# Designing a minibinder against ribonuclease P protein subunit p14

A tryptophan stands out from a helix of ribonuclease P protein subunit p14, with valine and leucine side chains nearby. This patch and the neighbouring strands and loops form the site for a helical minibinder of 92 residues. All structures here are computer predictions, and every effect on binding is judged by scoring those models, not by experiment.

Target sequence: MPAPATSYERIVYKNPSEYHYMKVHLEFQDGGVGLTAAQFKQLLISALKDLFGEVDAALPLDVLTYEEKTLSAILRICSSGLVKLWSSLTLLGSYKGKNCAFRVIQVSPFLLALSGNSRELVLN

Starting binder: GYKEKLENLLEVLKYILRVIKEAKEEYGDEEEVEEYIEIAIRIIKKFAERLGVILSDEFEEQFEAFIEIIEEFAELIEEFEEERRRRARRHQ

A model of the two together, with the target as the first chain:
Amino acid sequence: MPAPATSYERIVYKNPSEYHYMKVHLEFQDGGVGLTAAQFKQLLISALKDLFGEVDAALPLDVLTYEEKTLSAILRICSSGLVKLWSSLTLLGSYKGKNCAFRVIQVSPFLLALSGNSRELVLN
Amino acid sequence: GYKEKLENLLEVLKYILRVIKEAKEEYGDEEEVEEYIEIAIRIIKKFAERLGVILSDEFEEQFEAFIEIIEEFAELIEEFEEERRRRARRHQ
Repeated sequence: MPAPATSYERIVYKNPSEYHYMKVHLEFQDGGVGLTAAQFKQLLISALKDLFGEVDAALPLDVLTYEEKTLSAILRICSSGLVKLWSSLTLLGSYKGKNCAFRVIQVSPFLLALSGNSRELVLN
Repeated sequence: GYKEKLENLLEVLKYILRVIKEAKEEYGDEEEVEEYIEIAIRIIKKFAERLGVILSDEFEEQFEAFIEIIEEFAELIEEFEEERRRRARRHQ
């Protein structure tokens, strides 16, 4: 029998959340590496494939924003794929023979929580 | 470095543990719990494969926390394996 709605915060995160959003930053040890948006997305897919195989690499994954200058992005992934994406990015160590690492800056079921430069976010 | 990667990995594993405990407590959703356990196992295996077994004082605290989480997952895995064996016996 489901619990009553007195557990508002838990129910909100479990029931209405179809997607999660991640703010990420790709860093190269030596610097000076540029990726197009297509290459950046392909790197994300490759990281998933490397850890979980081709079936999981086909999980719905969107790059909502991408800043080529900073290698920063906001990603959208189905909620069931969040942990797989998060762990894949964490374990990634190289791109085309060059050492790199992702920094996962923020994870949220709400896109607006990821906006702005350290400002408090307004939820609607 | 390995210390930062281990810290991030611990954060992911702690999140998985929280989701598993909430799912078991509230819904008893065995399919969701099984999926998250399998994900955690794969993460742990890949971490071990990529980093090798290198112990140092530099990240001893984080490594001890990692071992504690692995032990907690081992208990959950045994619990799930027992439940699956009980269901198999009831269905032949």

In the starting model, V12, Y15 and I16 of binder helix 1 cover the target's patch of L82, V83 and W86. Binder helix 2 runs past target L51, F52, K84, S87 and L91. Substitutions always refer to the binder, and each design is made from, and compared with, the best design so far.

## Facing the target's strands and loops

Binder E4, in helix 1, has no steady contact with the target. What does E4I do?

Result: Predicted affinity increases, and I4 is carried forward. The isoleucine packs against target R103, while binder K5 gains contact with target A101 and binder N8 with target V104. Binder F47 loses its contact with target L91. A branched hydrocarbon can rest on the nonpolar stem of an arginine, which probably helps settle helix 1 against the strand.

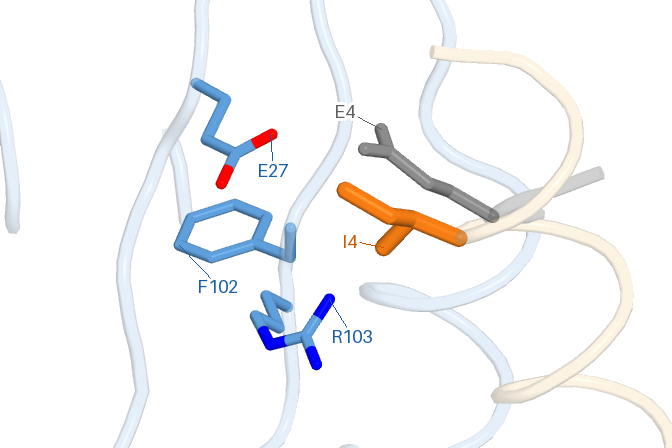
E4I near target E27, F102 and R103, with the old binder laid onto the new pose; in close-ups the old side chain is gray, the new one orange and target residues blue. Dashes in these pictures mark polar contacts in a single prediction; a bond that most other predictions lack is treated as absent in the text.

Binder L51, in helix 2, also lacks a steady partner. How does L51Y compare?

Result: The design is far superior by the score, so Y51 stays. It hydrogen-bonds to the backbone of target L91, something a leucine side chain cannot do. Binder F47 regains target L91, binder R50 forms a salt bridge with target D50, and binder K5 bonds to the backbone of target C100. The tyrosine's reach and hydroxyl plausibly provide an anchor that steadies the wider interface.

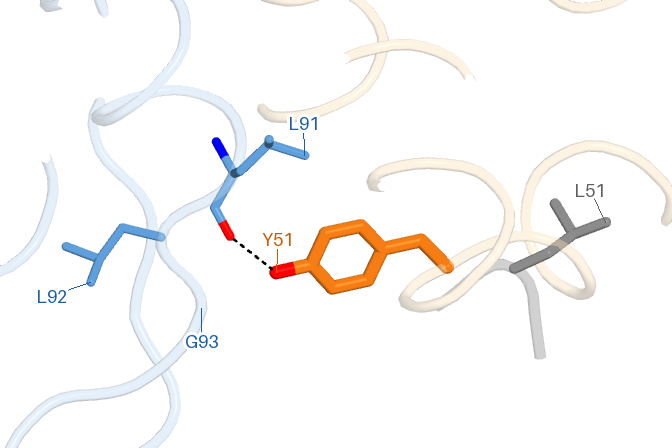
L51Y with target L91, L92 and G93.

At the binder's N-terminus, G1 only grazes target A101, and K14 in helix 1 holds no lasting contact. What follows from G1M with K14R?

Result: The pair is predicted to be beneficial, and both are kept. M1 spreads across target E27, Q29, N99, C100 and A101, and binder Y51 now also packs on target G93. R14 finds no steady partner. A flexible methionine covers surface that glycine cannot, making it the likelier contributor, though neither substitution is tested alone.

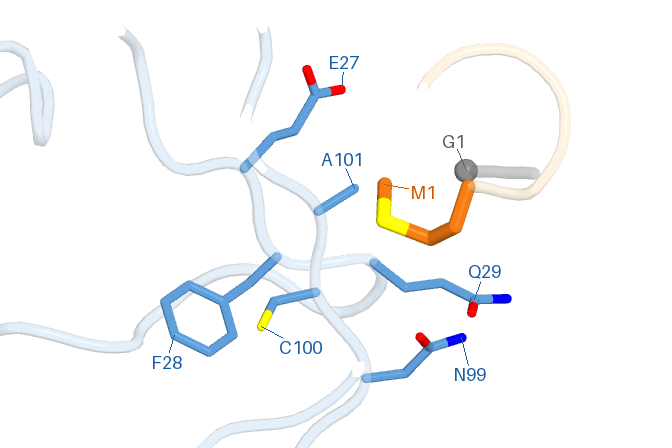
G1M among target E27, F28, Q29, N99, C100 and A101.

## Along binder helix 1

Binder Y15 lies against target L82, V83 and W86, whereas E26, later in the same helix, makes no steady contact. How does a design with Y15F and E26Y fare?

Result: There is a large predicted loss. F15 keeps the same packing partners and Y26 engages nothing steadily, but binder Y51 loses its packing on target L91 and its hold on G93. The missing hydroxyl at position 15 may matter, although the local contacts do not show why, and this pair alone cannot assign the blame.

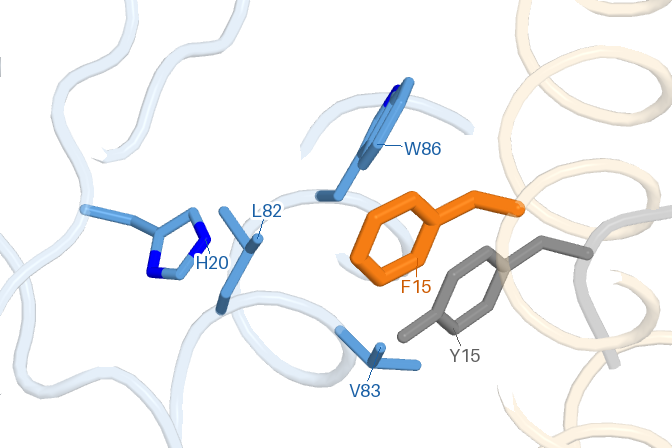
Y15F beside target H20, L82, V83 and W86.

Binder N8 packs on target T90 and hydrogen-bonds to the backbone of F102. In helix 2, binder R50 pairs with target D50 and bonds to the backbone of L91. What happens with N8D and R50K?

Result: Predicted affinity decreases sharply. D8 merely brushes target T90 and R103, and K50 keeps the backbone bond but not the salt bridge. Binder M1 and I4 also shed some packing. Aspartate lacks asparagine's hydrogen-bond donor, and lysine lacks arginine's broad charged head, so either could contribute.

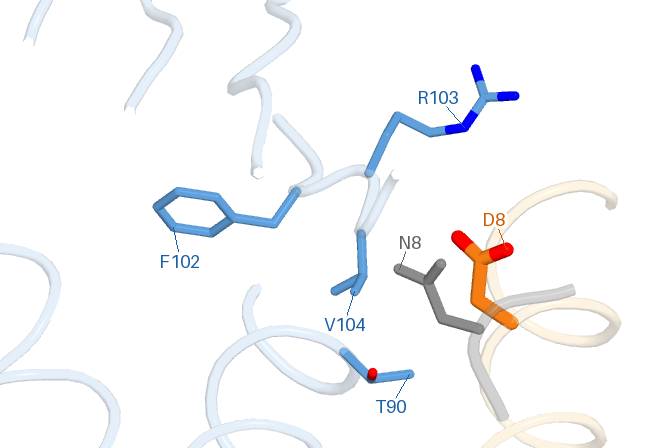
N8D with target T90, F102, R103 and V104.

Binder E11 makes only glancing contact with target W86. Does E11N change the prediction?

Result: The substitution is predicted to be neutral and is not kept. N11 skims W86 just as lightly, suggesting that the charge here matters little.

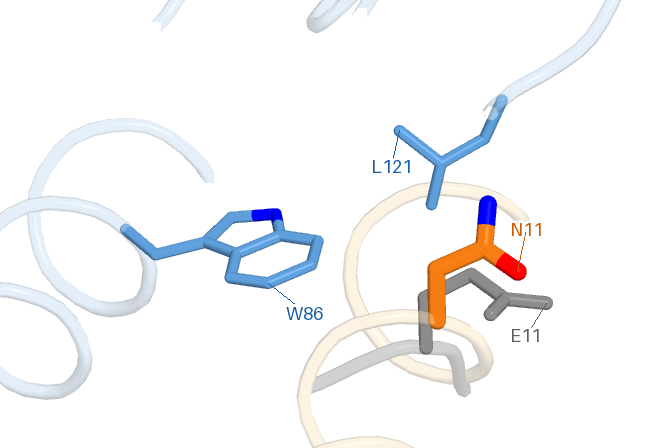
E11N near target W86 and L121.

## Where helix 1 gives way to helix 2

Binder E32, in helix 2, forms a salt bridge with target K14 in the starting model but has no steady contact in the best design so far. What is the effect of E32M?

Result: The score is about the same, and E32 remains. Methionine finds no steady partner either, so its nonpolar surface apparently has nothing to cover.

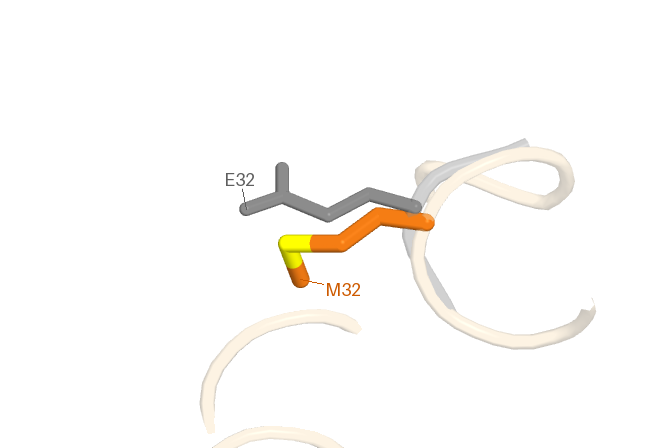
E32M, with no target residue close enough to be drawn.

What if E11N, at the fringe of target W86, is combined with E26Y, at a position with no steady contact?

Result: Predicted affinity is essentially unchanged, and neither is adopted. N11 still grazes W86. Y26 now packs on target Y13, and binder F47 adds target T90, but these extra contacts bring no evident advantage.

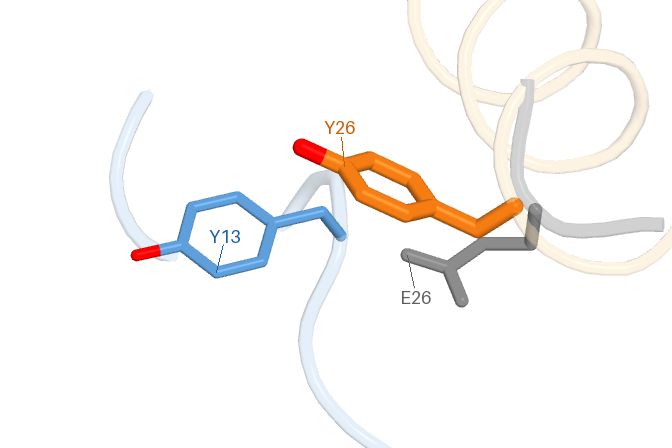
E26Y beside target Y13, with the old binder laid onto the new pose.

## Binder helix 2 and its neighbours

Binder I43, in helix 2, packs against target S87 and L91. What comes of shortening it with I43V?

Result: This design is inferior by the score. V43 makes only faint contact with target L51, S87 and L91, and binder Y51 lets go of target G93. Valine is one carbon smaller and probably leaves this space underfilled.

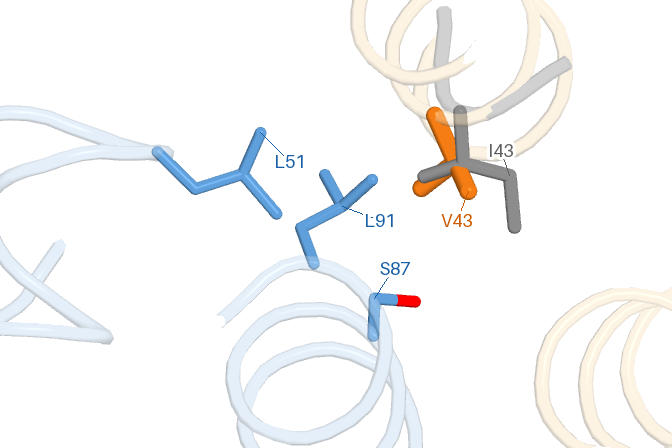
I43V with target L51, S87 and L91.

Back in helix 1, binder E26 has no steady target partner. What does E26Y do by itself?

Result: There is no appreciable predicted gain or loss, so E26 stays. Y26 makes no steady contact, and the earlier packing on target Y13 does not recur. This points to Y15F as the likely source of the large predicted loss when the two were combined.

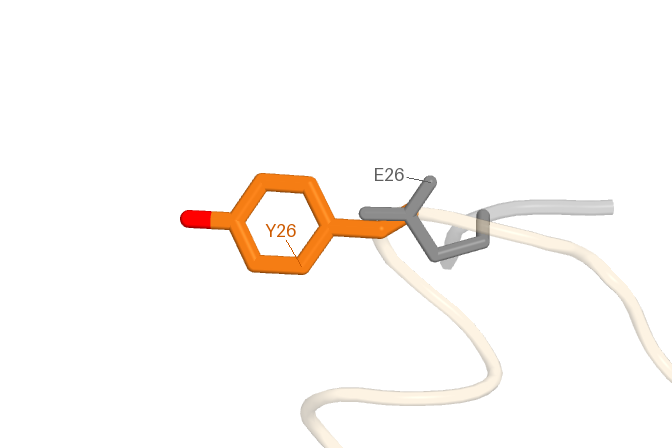
E26Y alone, with no target residue near enough to be drawn.

Binder F47, in helix 2, rests on target L91. How does F47Y, which adds a hydroxyl, fare?

Result: It is predicted to be strongly deleterious. Y47 hardly reaches L91, binder Y51 loses both its bond and its packing there, and binder K5 loses its bond to target C100. The hydroxyl may crowd this nonpolar contact or be costly to bury, displacing the neighbouring tyrosine.

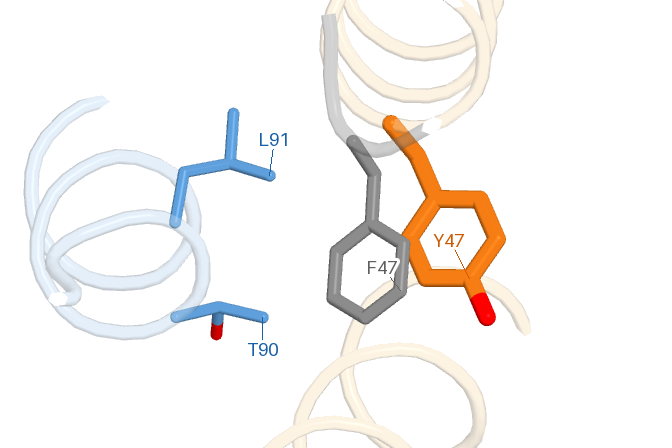
F47Y next to target T90 and L91.

Binder Y36, earlier in helix 2, packs on target V83. What about the opposite exchange here, Y36F?

Result: The design is far inferior by the score. F36 retains only a slight touch on V83, and binder Y51 loses its packing on target L91 and its contacts with G93. No hydrogen bond from Y36 to the target is seen, so the size of the effect is not readily explained. The hydroxyl may help position the ring or the helix.

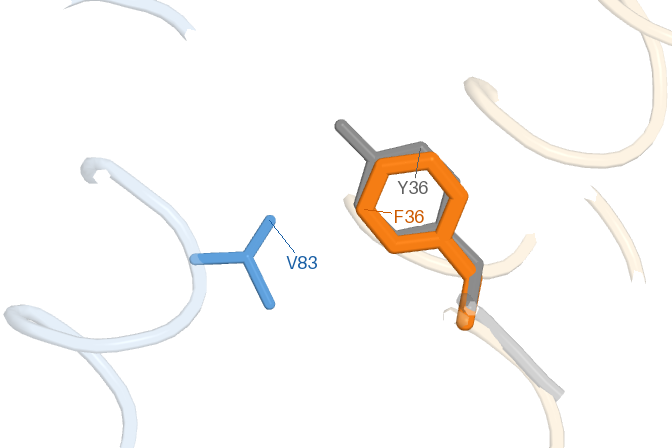
Y36F with target V83.

Binder L9, in helix 1, lightly touches target T90, and binder K46, in helix 2, packs on target L51. What do L9I and K46E do together?

Result: Predicted affinity decreases. I9 packs on T90 and E46 on target L51 and L91, yet binder Y51 loses its hold on target G93. A negative charge near target D50 could be unfavorable, as could a β-branched residue in helix 1, and the two effects cannot be separated.

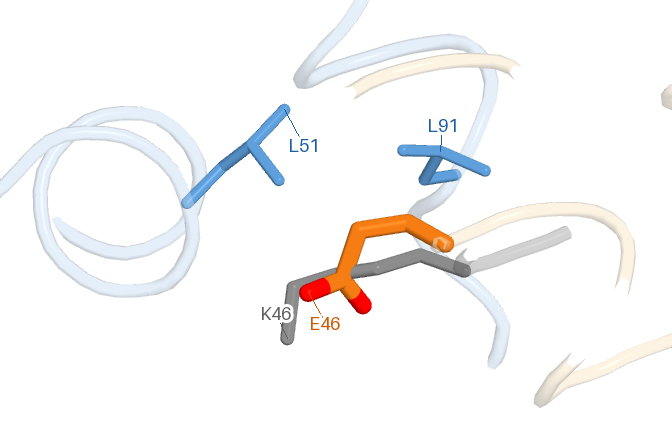
K46E beside target L51 and L91.

## The N-terminal contacts and the target's K84

Binder M1 covers target E27, Q29 and N99 through A101, while binder K5 packs on A101 and bonds to the backbone of C100. How does M1Y with K5S compare?

Result: The pair brings a large predicted loss. Y1 bonds to the backbone of target F28 and Q29 and packs on them and A101, while S5 bonds to the backbone of target T90. The C100 bond disappears, and binder Y51 loses its contacts with target L91 and its bond to G93. A rigid ring and a short serine may seat the binder differently, but neither is isolated as the cause.

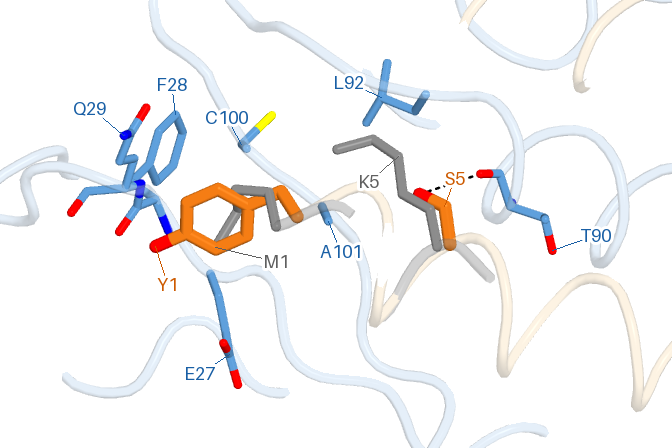
M1Y and K5S with target E27, F28, Q29, T90, L92, C100 and A101.

Binder E35, in helix 2, forms a salt bridge with target K84. What is the effect of E35Y?

Result: It is predicted to be neutral, and E35 is retained. Y35 packs on K84 and hydrogen-bonds to the backbone of target S80, which seems to offset the lost charge pair.

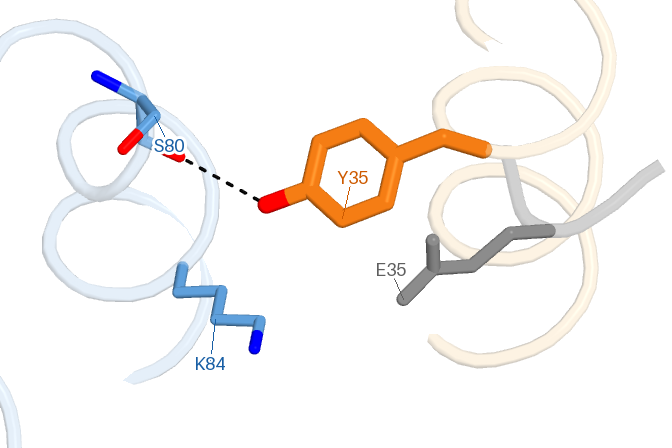
E35Y with target S80 and K84.

Binder N8 touches target T90 and bonds to the backbone of F102. What does N8E do on its own?

Result: The substitution is predicted to be deleterious. E8 forms a salt bridge with target R103, but the F102 bond is gone and the pose shifts. Binder M1 loses target E27, Q29 and C100, while binder Y2 picks up Q29 and A101. Both acidic replacements at position 8 lose the backbone bond, suggesting that it depends on asparagine's amide donor.

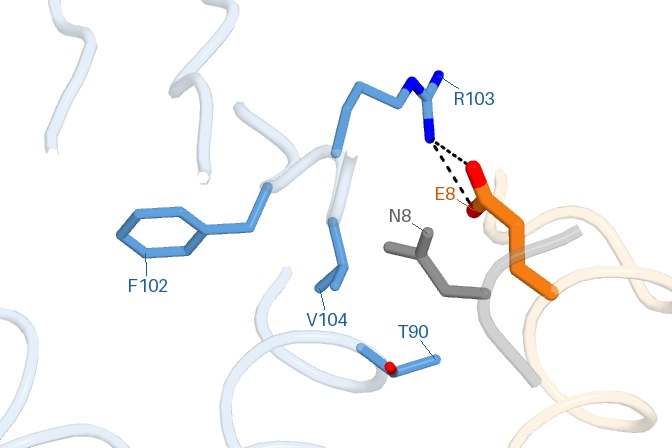
N8E with target T90, F102, R103 and V104.

## The complete interface

The best design overall carries G1M, E4I, K14R and L51Y. It is far superior to the start by the score, and its interface is predicted with confidence.

Final binder: MYKIKLENLLEVLRYILRVIKEAKEEYGDEEEVEEYIEIAIRIIKKFAERYGVILSDEFEEQFEAFIEIIEEFAELIEEFEEERRRRARRHQ

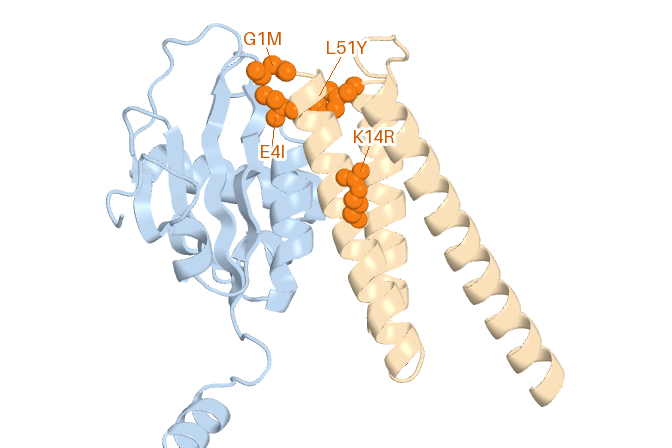
The whole final complex, with the target pale blue, the binder pale orange and side chains that differ from the start as orange spheres.

The predictions favor a nonpolar centre with backbone hydrogen bonds on its flanks. Binder V12, Y15, I16, Y36 and I39 cover the target's V83 and W86 region, and tyrosine is preferred to phenylalanine at 36 and probably at 15. Around target L91, the models favor isoleucine at binder position 43, phenylalanine at 47 and, above all, tyrosine at 51 to reach the backbone of L91 and G93. Binder R50 adds a salt bridge to target D50.

Along the target's strands, the preferred arrangement has a branched nonpolar residue at binder position 4 and asparagine at 8. Flexible M1 and long K5 also carry contacts, though they are tested only in pairs. Binder positions 11, 26, 32 and 35 tolerate the replacements tried.

The predictions argue against an acid at binder position 8, a smaller side chain at 43 and a hydroxyl at 47. They also caution against changes that loosen binder Y51 from target L91 and G93, a feature of most of the predicted losses even when the substitution lies far away.